Researcher: A histidine sits among the exposed leucines and methionines on a sheet of our target, the nickel-binding C-terminal domain of a NikR transcription factor from TACK group archaea.

The target sequence is MPIVSISLTDEILKDLQQLKSSMGFSGKSDAIRACIRSFVAEEKQKNVLSGMIHAILLVVHNDEYDGIVTGIKHEYEDLITTHLHSKIEGDKCMELFMMQGNAEKVANITKEFQINKKMDTIKLVAL

The starting minibinder is SRMDEVRARLRARFEAAKEEYKDNPNFVAMAQQMEQAIEEIVEQNGLSDSEVERLGDAALQMLYDYAPGGPRVFIRQ

How do they meet?

Modeller: The binder's second and third helices lie across the target's strands, with their connecting loop beside that histidine, His54. All structures and outcomes here come from comparing predicted interfaces, so they are computed rather than measured. Each round makes a swap in the parent sequence, the best design so far.

Researcher: Binder Ile41, in the second helix, rests against target Thr82, Leu96 and Met98. What does I41L do?

Modeller: It ranks lower, and the binder has no reliable placement. Leucine is just as large and nonpolar, so its different branching may be the problem.

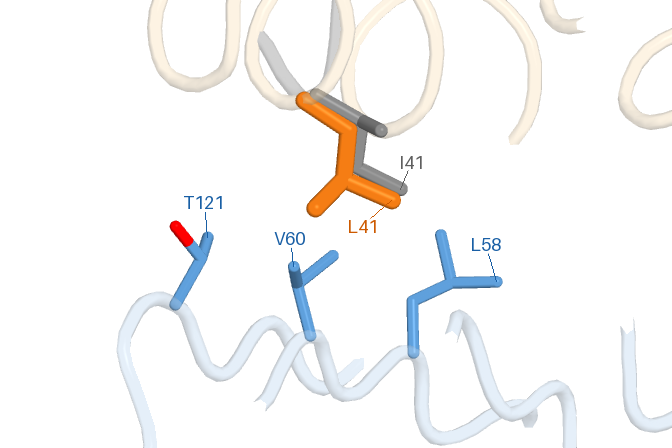
I41L is shown with target Leu58, Val60 and Thr121, the old side chain in gray, the new in orange and target residues in blue. These views use one predicted model apiece and draw its polar contacts as dashes; the text follows the consensus of the predictions, so the two can differ.

Researcher: In the binder's third helix, Arg54 touches target Leu127 and hydrogen bonds to its backbone. What about R54Q?

Modeller: Predicted binding is reduced, and the pose is uncertain. Glutamine is shorter and neutral, so it may hold the end of the target chain less well.

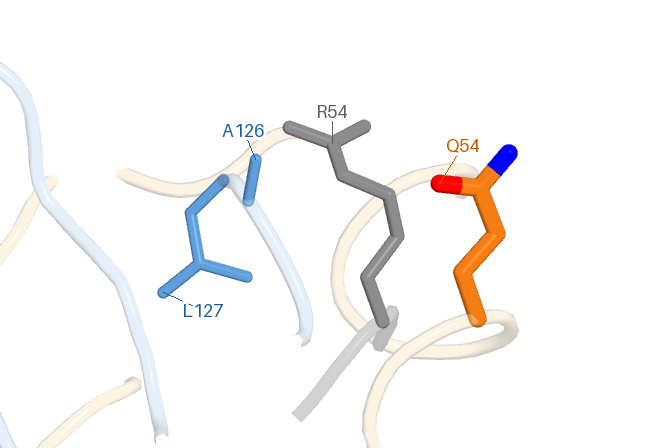
R54Q is shown with target Ala126 and Leu127.

Researcher: N45H changes a binder loop residue that hydrogen bonds to target Thr81 and touches Met98. How does it fare?

Modeller: It ranks lower, with no dependable pose to inspect. A histidine ring may be unable to reproduce the small amide's bonding geometry.

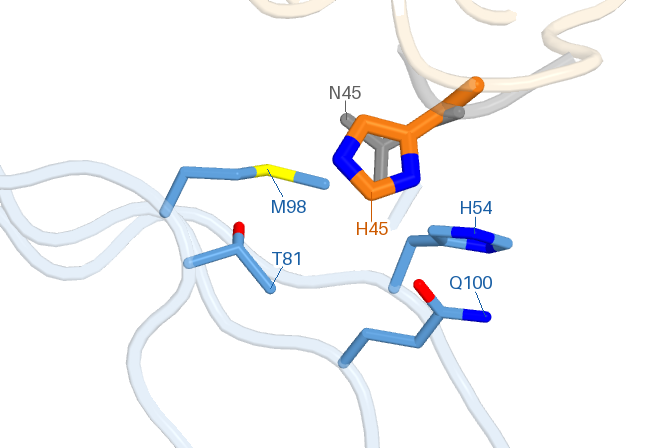
N45H is shown with target His54, Thr81, Met98 and Gln100.

Researcher: And L55V, where the binder's third helix meets target Ile56 and Leu127?

Modeller: Predicted binding is reduced, so the starting design remains the parent sequence. The new contacts are unclear, but valine probably falls short of this nonpolar pair.

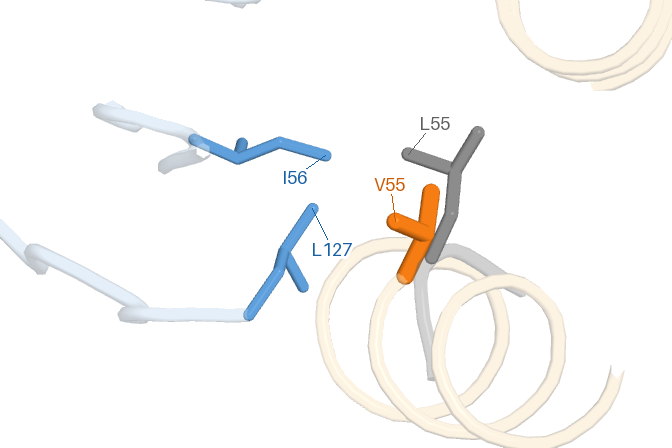
L55V is shown with target Ile56 and Leu127.

Researcher: What does I41Y do in place of the isoleucine against target Thr82, Leu96 and Met98?

Modeller: It ranks far higher and becomes the parent sequence. Tyr41 touches target Thr81, Thr82, Met98 and Met99, and hydrogen bonds to His54 and the Met99 backbone. A ring tipped with a hydroxyl probably suits this mixture of nonpolar surface and polar partners.

The pose also shifts. Binder Ile38, Met62 and Tyr66 gain target Met98, Ile56 and Leu58, respectively, while binder Met30, Ala37 and Asn45 loosen from Ile88, Leu84 and Met98.

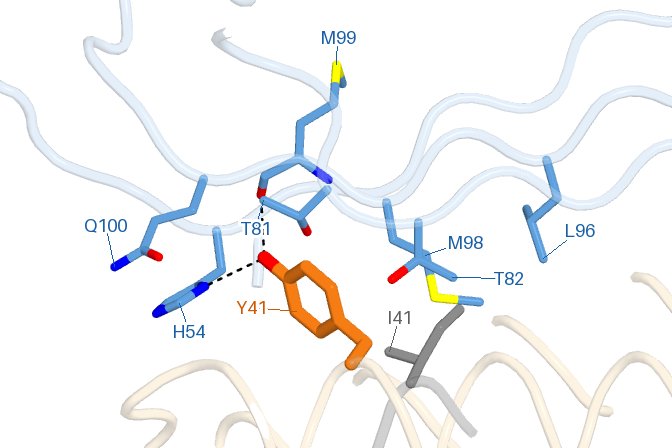
I41Y is shown with target His54, Thr81, Thr82, Leu96, Met98 and Met99.

Researcher: Binder Met3, in the first helix, has no lasting contact with the target. What happens with M3L?

Modeller: Predicted binding is essentially unchanged, and the swap is not kept. Leu3 also stays off the target, which likely explains it. Elsewhere, binder Tyr66 gains target Ile88, and binder Ile38 loses Met98.

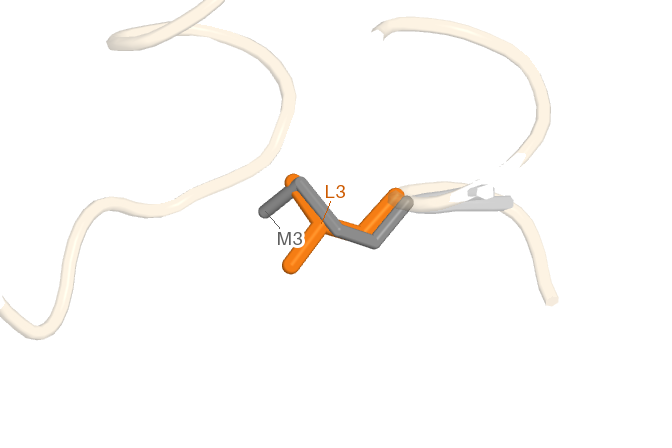
M3L is shown with no target residue close enough to draw.

Researcher: Binder Ala37, in the second helix, now only grazes target Thr82 and Met98. How does A37K compare?

Modeller: Predicted binding is improved, and the swap carries forward. Lys37 lies against target Thr82, His83 and Leu84. Its long hydrocarbon stem probably covers surface that alanine cannot reach, and no salt bridge appears.

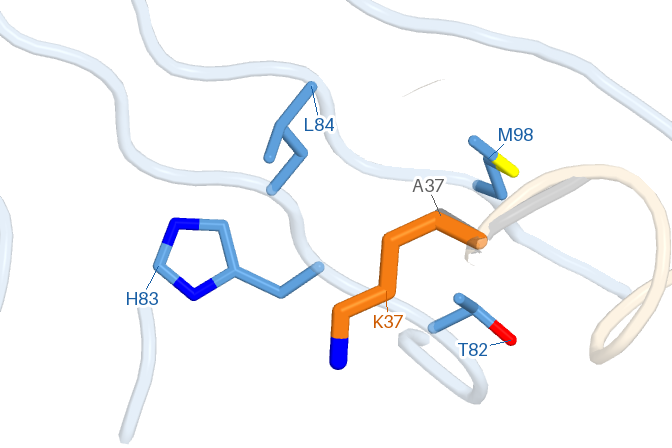
A37K is shown with target Thr82, His83, Leu84 and Met98.

Researcher: Y41L replaces the binder tyrosine bonded to target His54 and the Met99 backbone. Where does it rank?

Modeller: Far lower, and without a trustworthy pose. Leucine lacks both ring and hydroxyl, so this round cannot separate their contributions, but it suggests that nonpolar bulk alone is a poor substitute.

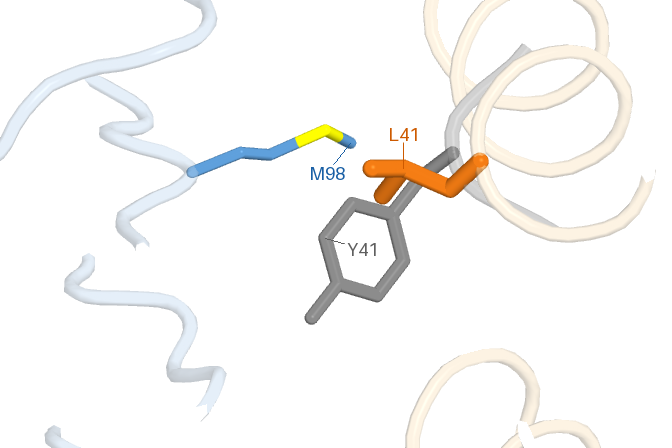
Y41L is shown with target Met98.

Researcher: Binder Glu51, in the third helix, leans on target Leu127. What about E51W?

Modeller: Predicted binding is sharply reduced. Trp51 touches both His54 and Leu127, but binder Met34 and Lys37 lose target Leu84. The bulky ring may unsettle the neighbouring helix, or the lost charge may matter.

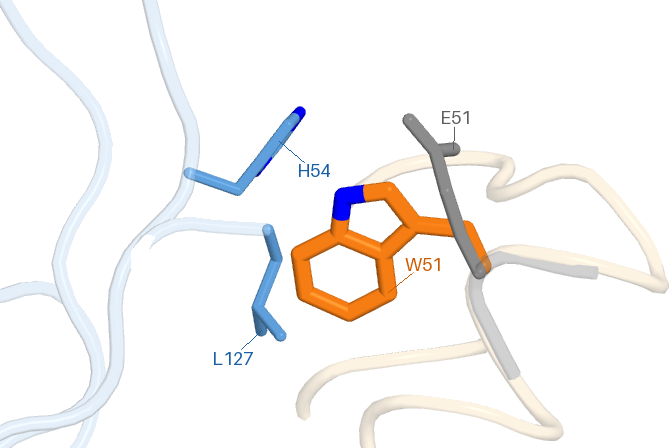
E51W is shown with target His54 and Leu127.

Researcher: In this parent sequence, binder Asn45 sits against target His54 and Gln100. What follows from N45L?

Modeller: The design ranks far lower. Leu45 keeps only His54, binder Tyr41 loses its His54 bond and Thr82 contact, and binder Met34 loses Leu84, although binder Tyr66 gains a bond to Thr121. Together with N45H, this suggests the loop needs a small polar side chain.

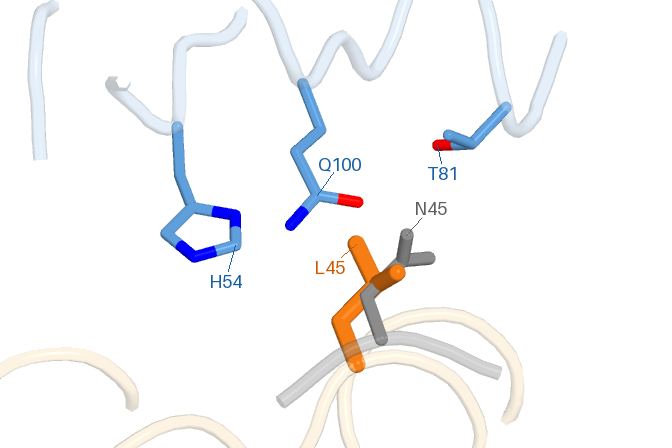
N45L is shown with target His54, Thr81 and Gln100.

Researcher: Leu47, in the same binder loop, also touches target His54. And L47H?

Modeller: Predicted binding is greatly reduced. His47 still meets His54, and binder Met34 gains Met94, but binder Tyr41 loses Thr82 and Met99, and binder Met62 loses Ile56. A polar ring may seat the loop differently, disturbing both adjoining helices.

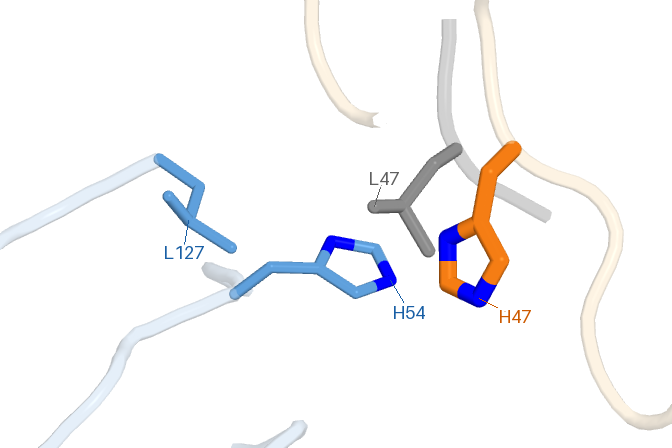
L47H is shown with target His54 and Leu127.

Researcher: What about I75V, at a position in the binder's fourth helix with no consistent target contact?

Modeller: It ranks about the same, and the parent sequence stays. Val75 makes no regular contact either, so the missing carbon probably matters little.

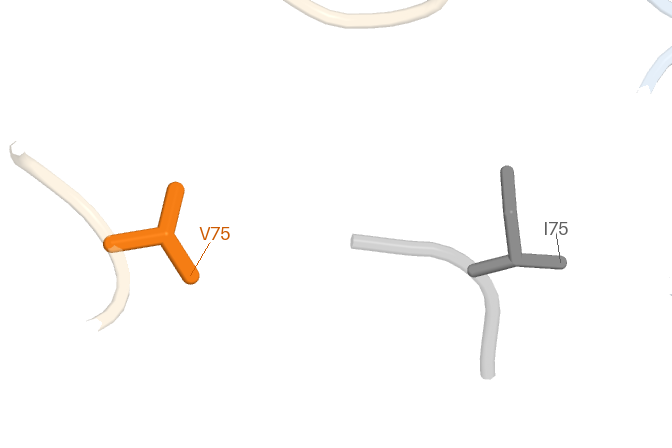
I75V is shown with no target residue in drawing range.

Researcher: Binder Lys37 lies along target Thr82, His83 and Leu84. What does K37Q give?

Modeller: A design that ranks far lower. Gln37 keeps Thr82 and Leu84 but misses His83, and binder Tyr41 loses Thr82. Since lysine outranks both alanine and glutamine, its reach, its charge or both seem important.

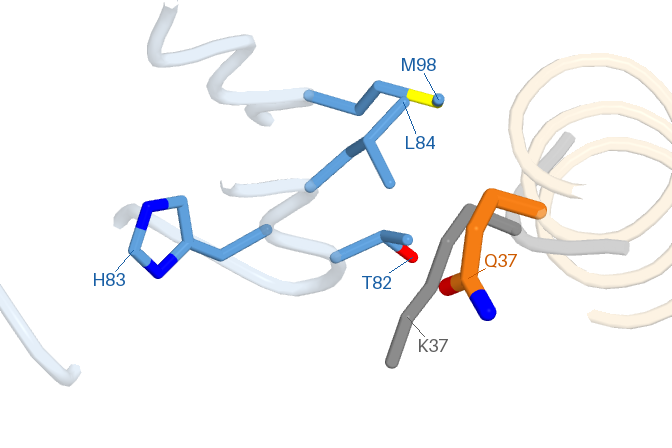
K37Q is shown with target Thr82, His83, Leu84 and Met98.

Researcher: Binder Met30, in the second helix, currently touches target Met94. How does M30A fare?

Modeller: Predicted binding is much reduced. Ala30 only brushes target Leu84 and Ser86, while binder Met62 picks up Lys123. The likely cost is the lost packing between two flexible, nonpolar methionines.

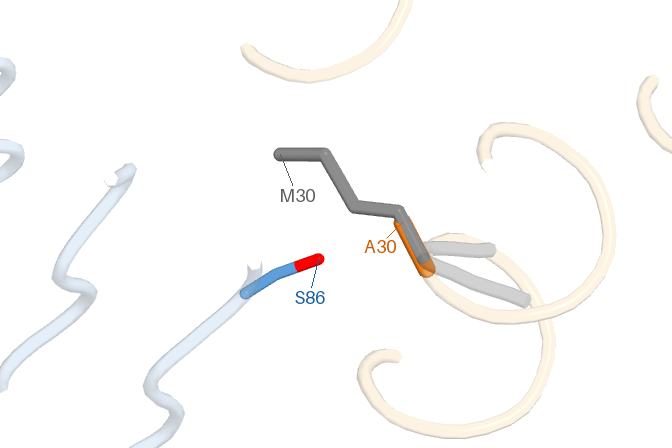
M30A is shown with target Ser86.

Researcher: Binder Leu60, in the third helix, makes no persistent target contact. What does L60V do?

Modeller: It ranks higher and joins the parent sequence. Val60 stays off the target too. Binder Asn45 gains packing and a hydrogen bond with target Thr81, while binder Tyr41 gives up Thr81 and its His54 bond. The effect may be indirect, as these contacts do not clearly explain it.

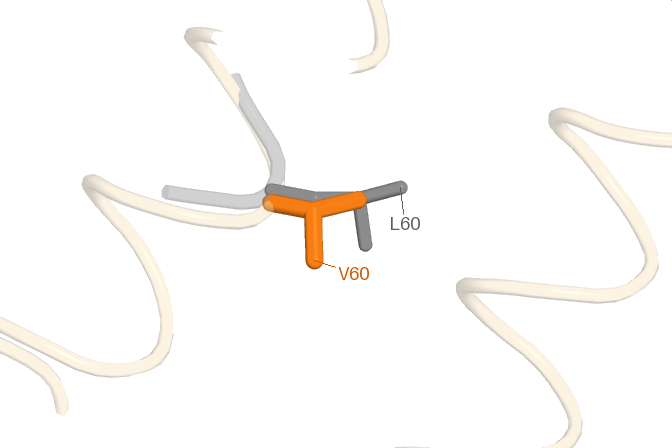
L60V is shown with no target residue near enough to draw.

Researcher: Binder Tyr66, in the third helix, covers target Leu58, Val60 and Ile88. And Y66G?

Modeller: It ranks far lower. Gly66 hardly reaches Leu58 and Val60. Despite new contacts along the second helix, binder Asn45 loses target Thr81 and binder Met62 loses Leu96. Glycine probably uncovers the nonpolar patch and may also weaken the helix.

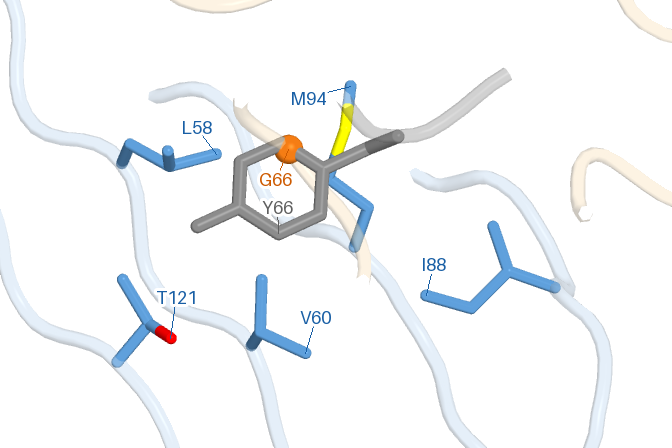
Y66G is shown with target Leu58, Val60, Ile88, Met94 and Thr121.

Researcher: Which design is best overall?

Modeller: The one carrying I41Y, A37K and L60V, which ranks far higher than the start and has a confidently predicted interface.

Its sequence is SRMDEVRARLRARFEAAKEEYKDNPNFVAMAQQMEQKIEEYVEQNGLSDSEVERLGDAAVQMLYDYAPGGPRVFIRQ

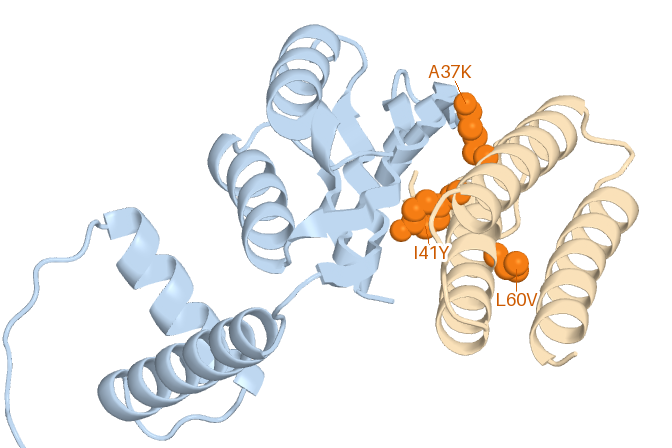
The whole final complex is shown with the target pale blue, the binder pale orange and side chains that differ from the start as orange spheres.

Researcher: What does this target want from a binder?

Modeller: The predictions favor broad nonpolar coverage of the sheet, with a few well-placed polar groups. On the binder's second helix, that means tyrosine at 41, against target Thr82 and Met98 and bonded to the Met99 backbone. Its bond to His54 appears dispensable, since the best design lacks it. The same helix does best with lysine at 37, along target Thr82 and Leu84, and a long nonpolar side chain at 30, on Met94.

Around target His54, the favored binder residues are a small polar Asn45 that can bond to Thr81, an aliphatic Leu47, and Glu51, which bonds to His54 in the best design. On the third helix, binder Arg54 and Leu55 hold target Leu127, while Tyr66 covers Leu58, Val60 and Ile88. Binder Met34 and Met62 add nonpolar packing, though no swap tests them, and valine is preferred to leucine at 60, off the interface.

The predictions disfavor trimming binder positions 30, 55 or 66, putting glutamine at 37 or 54, and using leucine at 41. They also argue against histidine or leucine at 45, histidine at 47 and tryptophan at 51, even where the new side chain still touches the target.